# Nanobody replacements against RNA polymerase sigma-70 factor

The target is RNA polymerase sigma-70 factor from Bacteroidaceae, possibly a single domain: MFKTSELEELFKENYDALCMFSMHYVEGFEAAEDIVMDSFSKLYEKVSAGEKIVSPKLYLYQMTKNASIDYVRKKLNLSPIVWRVPSGCLKPRWMS

The starting binder is a nanobody, numbered sequentially like the target: EVQLVESGGGLVQAGGSLRLSCVASGITSSFNVLAWYRQPPGNERDWVATIFLRAQILADSVKGRFTVSRDNAKNTLYLQMNSLEPEDTATYYCWDRRRKIWGQGTLVTVSS

Predicted structure:
């Protein structure tokens, strides 16, 4: 059974690499850190609930990739033009 | 109900040390990811350190000077700050990632 002590080693060994991996998708180290830490939190919850995780490292990379892509999609879809427009400008109609 | 309460901030001379505390109340199973952030006056909140279980990761700007530790019996996260510099002046916040909760902050002022 995968144990919480093994999660500590995974964190120490993979945190930097997962952040760098996430940064292929997201801009800014803080966003990458948030995504990576959420992935570790979810893995911890699954392990604590007794779920068997066969390949924890692969699982972390999959979660991190999916969350990174979701982050970028939400950021772009919400307001790609609003970013660059002064307050008071209307959102583009195709975004409603 | 979960609350995070920071303490230990204050005025200190450059080169000095402080230890900040973050007490988590309301939940005994908040064994998750906790972090320290800081907000320098007039600036955005910056990441300082994260603790996951007993493992810690620190921002490059504080490596070798700051240490994070946790006392699970007291539900308390600590930030030991040594060799303080004026650039460390900020309000320091505790962050519970699982619950998306910030503490109220504790002000650290480092005088030259």
């Amino acid at each position: 059974m995968f144990k919480t002590s093994e999660l500590e080693e995974l964190f120490k060994e993979n945190y930097d690499a997962l952040c760098m991996f996430s940064m292929h998708y997201v801009e800014g180290f803080e966003a990458a850190e948030d995504i990576v830490m959420d992935s570790f939190s979810k893995l911890y919850e699954k392990v604590s609930a007794g779920e068997k995780i066969v390949s924890p490292k692969l699982y972390l990379y999959q979660m991190t990739k999916n969350a990174s892509i979701d982050y970028v999609r939400k950021k772009l879809n919400l307001s790609p033009i609003v970013w660059r427009v002064p307050s008071g400008c209307l959102k583009p109609r195709w975004m409603s | 109900e979960v609350q995070l309460v920071e303490s230990g901030g204050g005025l200190v001379q450059a080169g000095g040390s402080l230890r900040l505390s973050c007490v988590a109340s309301g939940i005994t199973s908040s064994f998750n990811v906790l972090a320290w952030y800081r907000q320098p006056p007039g600036n955005e909140r910056d990441w300082v350190a994260t603790i996951f279980l007993r493992a810690q990761i620190l921002a490059d700007s504080v490596k070798g000077r700051f240490t994070v530790s946790r006392d699970n019996a007291k539900n308390t996260l600590y930030l030991q700050m040594n060799s303080l510099e004026p650039e460390d002046t900020a309000t320091y916040y505790c962050w519970d990632r699982r619950r998306k909760i910030w503490g109220q902050g504790t002000l650290v002022t480092v005088s030259s």

All structures and effects on binding here are computed predictions, not measurements.

## Candidate 1: Thr50Leu

Is Thr50Leu, in the binder's CDR2 loop, a good or bad idea for binding?

Result: A bad idea; predicted binding drops. Leucine trades a hydroxyl for hydrophobic bulk, but neither version docks reliably, so contacts offer no explanation. The starting design remains the incumbent.

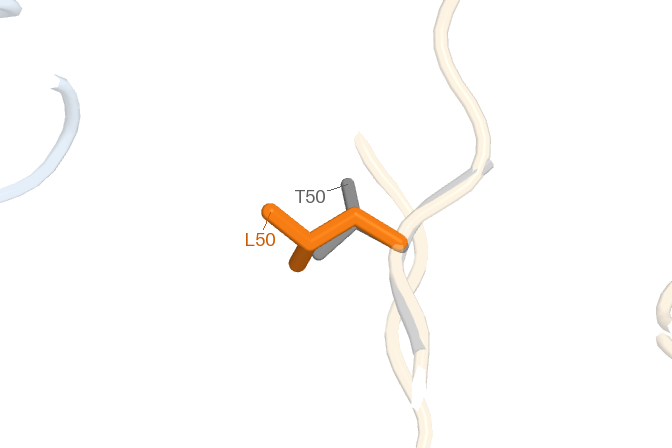
Thr50Leu, old binder overlaid on the new pose, with old side chains gray, new ones orange and target residues blue, though none is near enough here. Dashes in these pictures mark polar contacts in a single prediction; some don't hold up in repeat predictions, and the text doesn't count them.

## Candidate 2: Ile57Phe

Up, down or flat: binding after Ile57Phe in CDR2?

Result: Down, by prediction. With an aromatic ring here, the binder still lacks a dependable pose, leaving the cause unclear.

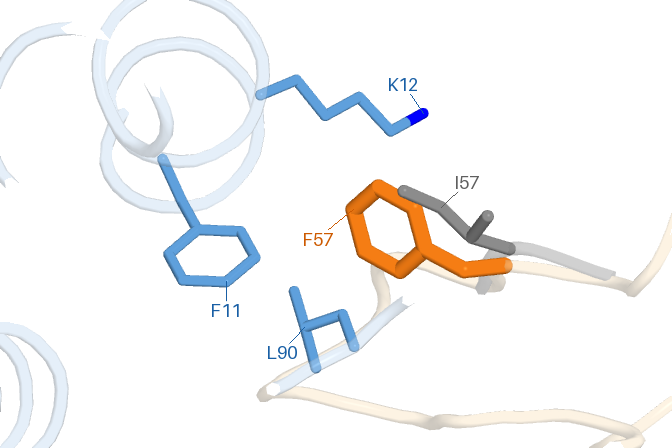
Ile57Phe near target Phe11 and Lys12, old binder overlaid on the new pose.

## Candidate 3: Asn32Asp + Ala55Gly

With Asn32Asp in CDR1 and Ala55Gly in CDR2, does the binder hold the target any differently?

Result: Yes, its predicted hold weakens. One replacement adds negative charge and the other removes a methyl group, but docking stays too uncertain to blame either.

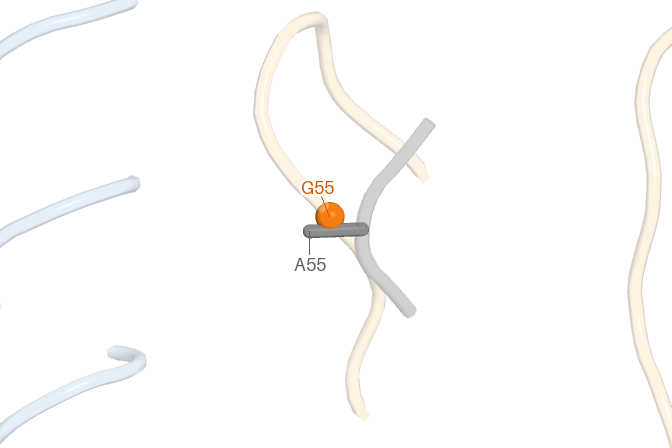
Ala55Gly, old binder overlaid on the new pose, with no target residue nearby.

## Candidate 4: Val33Phe + Ile57Arg + Arg98Lys

Is Val33Phe + Ile57Arg + Arg98Lys, spanning all three CDRs, a good or bad idea?

Result: A good idea; predicted affinity rises, and this becomes the incumbent. A well-defined pose emerges on the target's helices. Binder Phe33 rests against target Ser41. Binder Arg57 lies along target Phe11 and Tyr15 and forms a salt bridge with target Asp16. Arginine plausibly suits this spot because its long stem can cover rings while its tip reaches an acid. Binder Lys98, in CDR3, makes no lasting contact. The credit belongs to the trio.

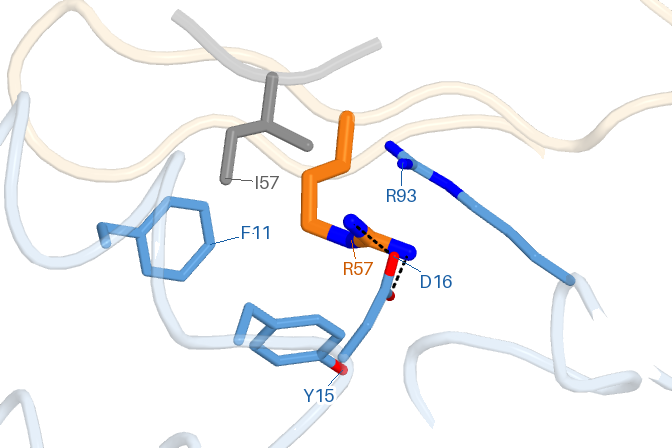
Ile57Arg with target Phe11, Tyr15, Asp16 and Arg93.

## Candidate 5: Phe52His + Leu53Trp + Arg97Tyr

Up, down or flat: binding after Phe52His + Leu53Trp in CDR2, plus Arg97Tyr in CDR3?

Result: Predicted binding goes down. In the incumbent, Phe52 sits against target Leu7, Phe11 and Phe40, and Leu53 against target Leu7, Glu8 and Tyr44. Binder Arg97 pairs with target Asp34, hydrogen-bonds to its backbone and touches target Met37. The candidate has no reliable pose; added polarity, added bulk or lost charge could each be responsible.

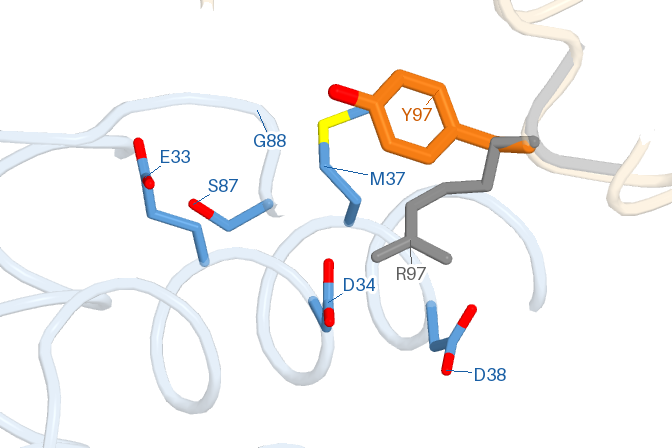
Arg97Tyr near target Asp34, Met37 and Asp38, overlaid on the earlier design's pose.

## Candidate 6: Asn32Trp + Arg54Tyr

If we swap in Asn32Trp + Arg54Tyr, does the binder's hold change?

Result: Not really; it is predicted to be about the same, and the incumbent stays. Binder Trp32 gives up asparagine's hydrogen bond to target Tyr44, while binder Phe31 gains contact with target Ser41. In CDR2, Tyr54 keeps arginine's packing and backbone hydrogen bond with target Glu8, a bond that needs no particular side chain.

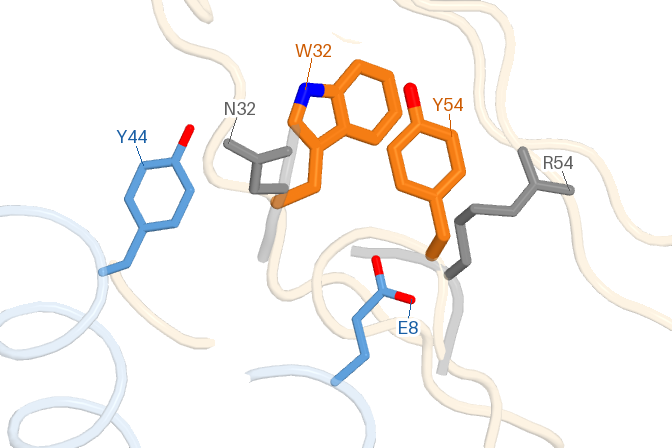
Arg54Tyr and Asn32Trp with target Glu8 and Tyr44.

## Candidate 7: Thr50Ile + Ala55Asn + Arg97Tyr

Is Thr50Ile + Ala55Asn + Arg97Tyr a good or bad idea?

Result: A bad idea; modelled binding falls. The incumbent's Thr50 touches target Met37, and its Ala55 fits against target Glu8 and Lys12. Larger residues may crowd these spots, and tyrosine cannot reproduce the salt bridge to target Asp34. Docking becomes uncertain, and no single cause is isolated.

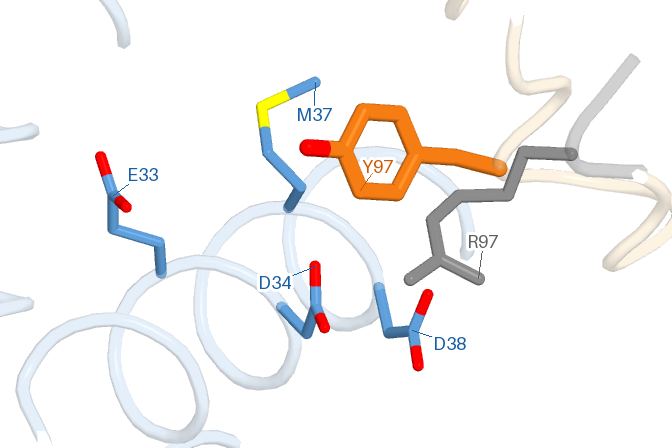
Arg97Tyr with target Glu33, Asp34, Met37 and Asp38.

## Candidate 8: Phe31Asp

Up, down or flat: binding after Phe31Asp in CDR1?

Result: Sharply up in the prediction, making this the incumbent. Neither side chain consistently touches the target, so direct contacts do not explain the gain. The pose shifts, and binder Phe33 now lies against target Phe11, Met37 and Phe40. Exchanging a ring for a small charged group may act indirectly, through how the loop sits.

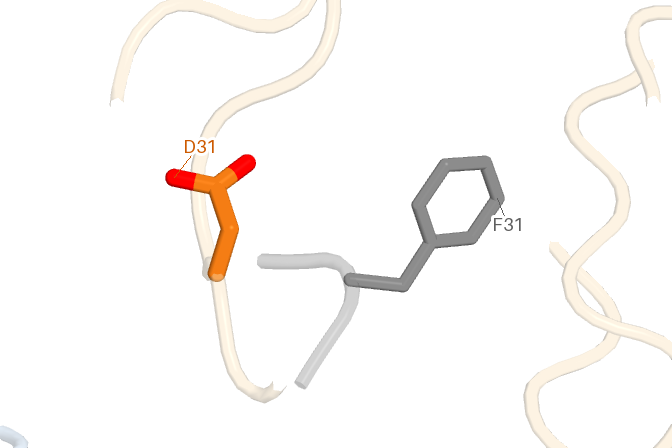
Phe31Asp, old binder overlaid on the new pose, with no target residue nearby.

## Candidate 9: Arg57Met

Does the binder hold on any differently with Arg57Met?

Result: Yes, its expected hold loosens. Methionine still covers target Phe11 and Tyr15 but cannot form the salt bridge to target Asp16. As the pose moves, binder Phe33 leaves target Phe11 and Met37, and binder Asp46 approaches the like-charged target Glu30. The salt bridge probably helps set the binder's orientation.

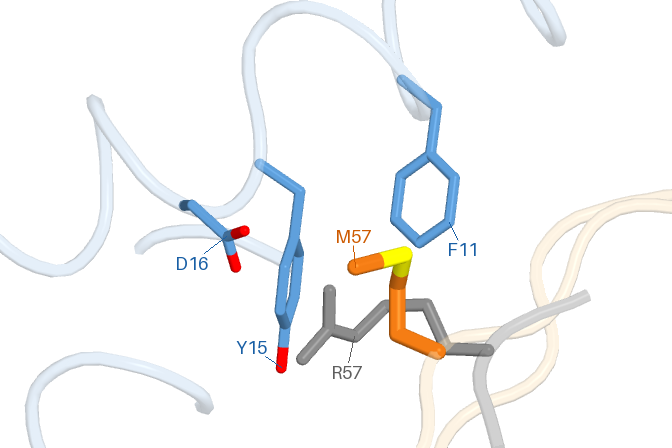
Arg57Met with target Phe11, Tyr15 and Asp16.

## Candidate 10: Arg54Ser

Is Arg54Ser a good or bad idea?

Result: Neither; predicted binding holds steady, and the incumbent stays. Serine loses arginine's packing and salt bridge with target Glu8 but preserves the backbone hydrogen bond. This salt bridge appears dispensable.

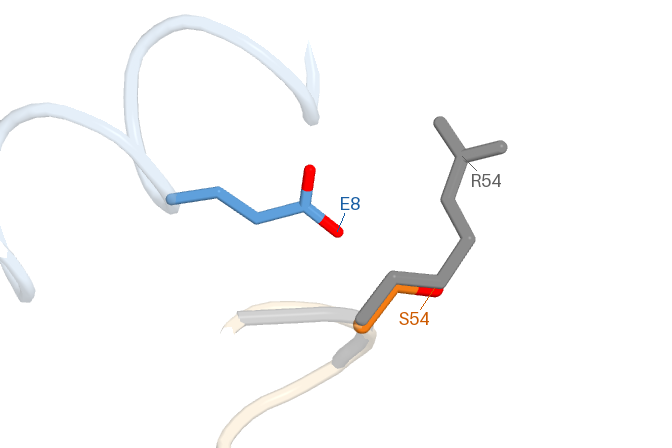
Arg54Ser with target Glu8, old binder overlaid on the new pose.

## Candidate 11: Leu53Ile + Arg54Ser + Arg97His

Up, down or flat: binding after Leu53Ile + Arg54Ser + Arg97His?

Result: Flat, as modelled, so the incumbent stays. Binder Ile53 keeps target Glu8 and Tyr44 but loses target Thr4 and Leu7. Binder Ser54 adds a side-chain hydrogen bond to target Glu8. Binder His97 gives up salt bridges to target Asp34 and Asp38, yet still touches Asp34 and Met37 and hydrogen-bonds to Asp38. The new polar contacts may offset the losses.

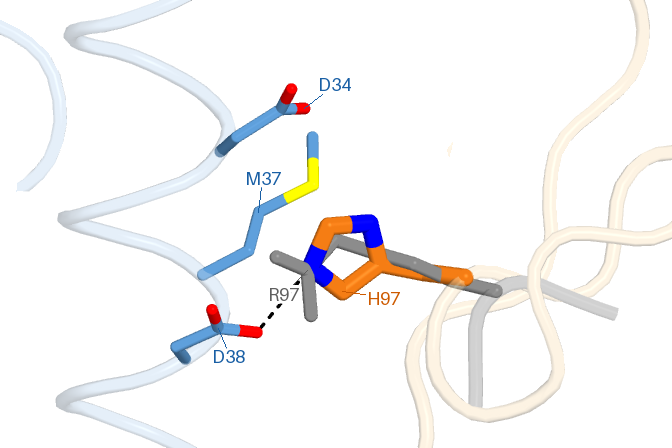
Arg97His with target Asp34, Met37 and Asp38.

## Candidate 12: Phe33Val + Phe52Arg

If we swap in Phe33Val + Phe52Arg, does the hold change?

Result: Yes, the predicted hold is much weaker. Together, the incumbent's two rings cover target Leu7, Phe11, Met37 and Phe40. Shrinking one and replacing the other with a charged group likely spoils this hydrophobic core, and no credible pose remains.

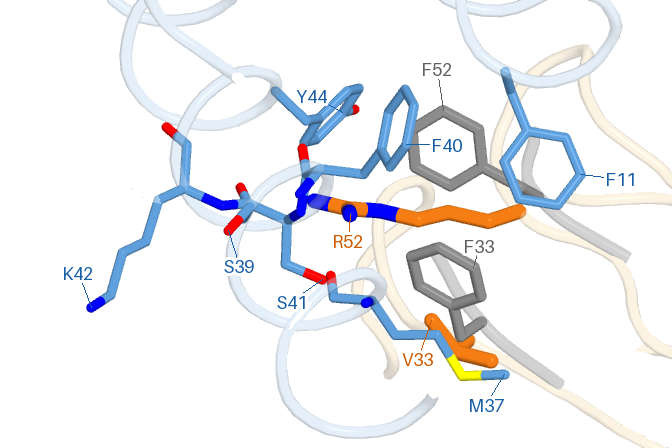
Phe52Arg and Phe33Val near target Phe11, Met37 and Phe40, overlaid on the earlier design's pose.

## Candidate 13: Phe52Val

Is Phe52Val alone a good or bad idea?

Result: A bad idea; predicted affinity falls steeply. The binder no longer docks reliably. Valine is hydrophobic but probably too short to span target Leu7, Phe11 and Phe40 as the ring does.

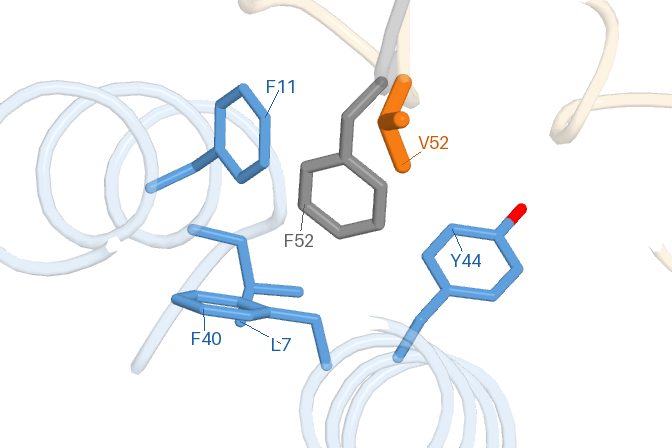
Phe52Val near target Leu7, Phe11, Phe40 and Tyr44, overlaid on the earlier design's pose.

## Candidate 14: Asn32Ser + Arg54Asn

Up, down or flat: binding after Asn32Ser + Arg54Asn?

Result: Up, by prediction, and this becomes the incumbent. Binder Asn32 had no stable contact after Phe31Asp, whereas the smaller Ser32 hydrogen-bonds to target Ser41 and nestles against target Tyr44. Binder Asn54 keeps the backbone bond to target Glu8 and exchanges the salt bridge for a hydrogen bond. Serine's new contacts are a plausible source of the gain, but neither replacement is tried alone.

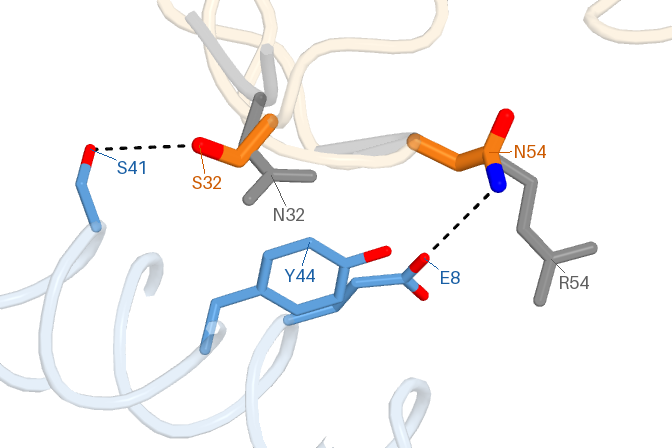
Arg54Asn and Asn32Ser with target Glu8, Ser41 and Tyr44.

## Candidate 15: Ser30Gly + Ser32Asn + Arg57Met

Does the binder hold on differently with Ser30Gly + Ser32Asn + Arg57Met?

Result: Yes, far less well in the model. The pose shifts, and binder Asn32 only grazes target Met37, Ser41 and Tyr44, without serine's hydrogen bond. Binder Met57 touches target Phe11, Lys12 and Tyr15 but forfeits the bridge to Asp16. Both polar losses may contribute. Binder position 30, in CDR1, has no lasting contact either way.

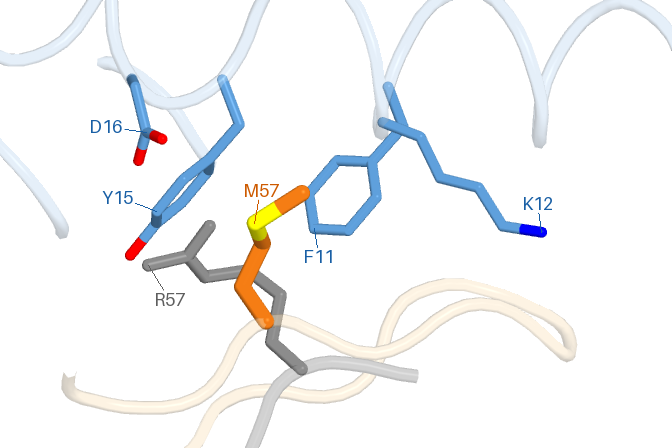
Arg57Met with target Phe11, Lys12, Tyr15 and Asp16.

## Candidate 16: Ser32Asn + Arg57Met + Leu58Tyr

Is Ser32Asn + Arg57Met + Leu58Tyr a good or bad idea?

Result: A bad idea; expected binding drops heavily. The links from binder positions 32 and 57 to target Ser41 and Asp16 disappear again, and the shifted pose parts binder Leu53 from target Thr4. Binder Tyr58, in CDR2, adds no stable contact in return.

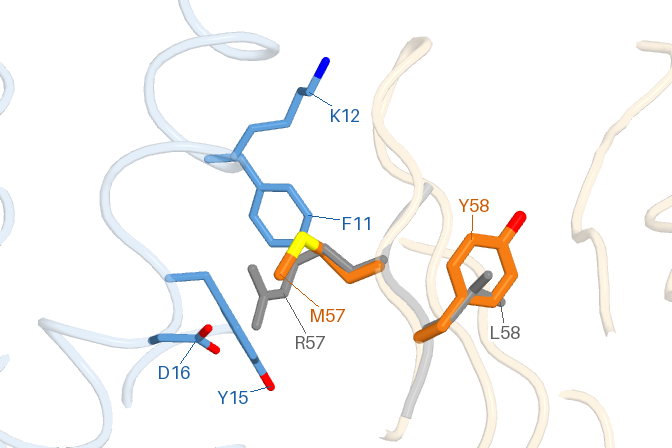
Arg57Met and Leu58Tyr near target Phe11, Tyr15 and Asp16, old binder overlaid on the new pose.

## Candidate 17: Arg57Met + Leu58Tyr

Up, down or flat: binding after just Arg57Met + Leu58Tyr?

Result: Far down, as computed. Keeping binder Ser32 does not rescue the pair. The charge that paired with target Asp16 is gone, and the pose is too uncertain to trace contacts.

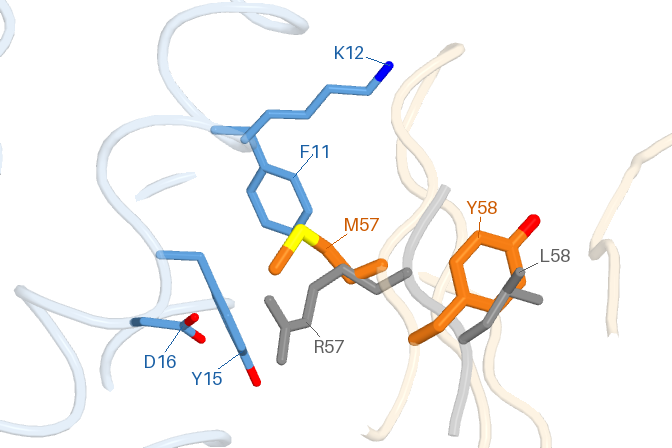
Arg57Met and Leu58Tyr with target Phe11, Lys12, Tyr15 and Asp16.

## Candidate 18: Arg57Met

If we swap Arg57Met alone into this incumbent, does the hold change?

Result: Yes, the predicted hold weakens greatly. Packing against target Phe11 and Tyr15 survives, but the bridge to Asp16 does not. The binder shifts: its Ser32 leaves target Ser41 and Tyr44, and its Leu53 leaves target Thr4. New contacts, including binder Asp31 against target Tyr44, do not compensate. As in candidate 9, the charge appears to steady distant parts of the interface.

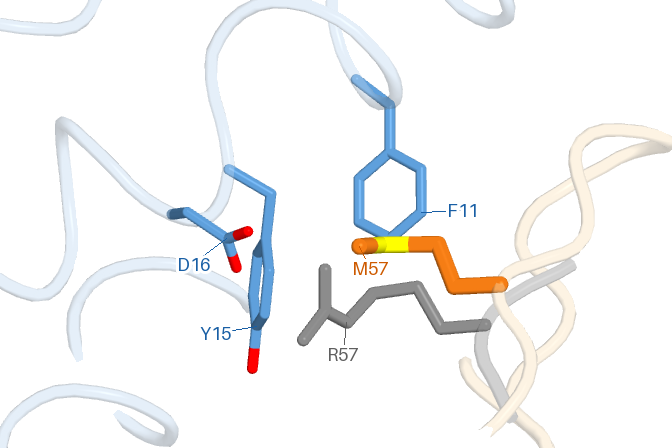
Arg57Met with target Phe11, Tyr15 and Asp16.

## Candidate 19: Leu58Tyr

Is Leu58Tyr alone a good or bad idea?

Result: A bad idea; predicted binding falls sharply. Neither side chain consistently meets the target, so the effect seems indirect. Binder Ser32 loses target Ser41 and Tyr44, while binder Asp31 and Asn54 gain packing against target Tyr44 and Glu8, respectively. How the larger ring causes this is unclear.

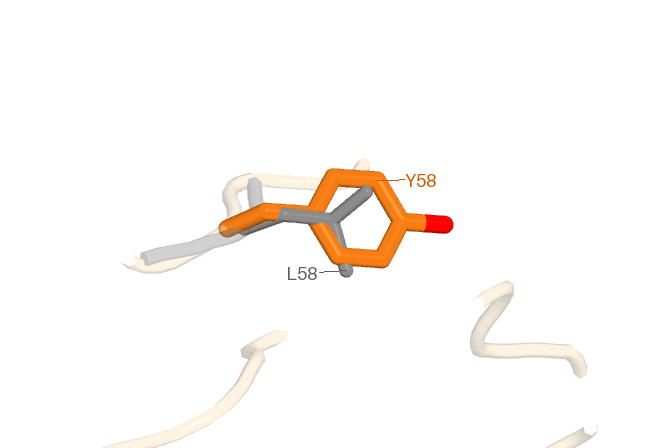
Leu58Tyr, old binder overlaid on the new pose, with no target residue nearby.

## The resulting design

Candidate 14 is the best overall, with a confidently modelled interface and far better predicted binding than the start. It carries Phe31Asp + Asn32Ser + Val33Phe + Arg54Asn + Ile57Arg + Arg98Lys.

Its sequence is: EVQLVESGGGLVQAGGSLRLSCVASGITSSDSFLAWYRQPPGNERDWVATIFLNAQRLADSVKGRFTVSRDNAKNTLYLQMNSLEPEDTATYYCWDRKRKIWGQGTLVTVSS

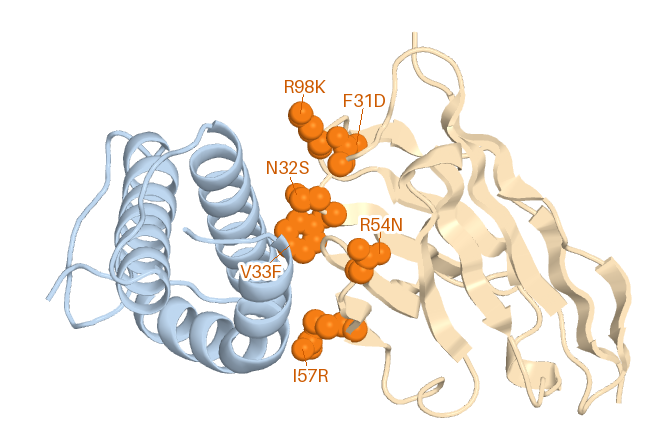
The whole final complex, target pale blue and binder pale orange, with side chains that differ from the start as orange spheres.

## What this target wants from a binder

The predictions favor a hydrophobic center ringed by polar contacts. Binder Phe33 and Phe52 cover target Leu7, Phe11, Met37 and Phe40, with binder Leu53 and Ala55 packing alongside. At the edges, they favor binder Arg57 reaching across target Phe11 and Tyr15 to Asp16, and a small hydrogen-bonding Ser32 facing target Ser41 and Tyr44.

Binder position 54 is more forgiving, apparently because its backbone bonds to target Glu8. Binder Arg97 complements target Asp34 and Asp38; histidine is tolerated in one combination, while both combinations containing tyrosine fare worse.

The predictions argue against shrinking binder Phe52 or trading Arg57's charge for hydrophobic packing alone. They also favor aspartate over phenylalanine at binder position 31 and leucine over tyrosine at 58, although neither position steadily touches the target in the final design.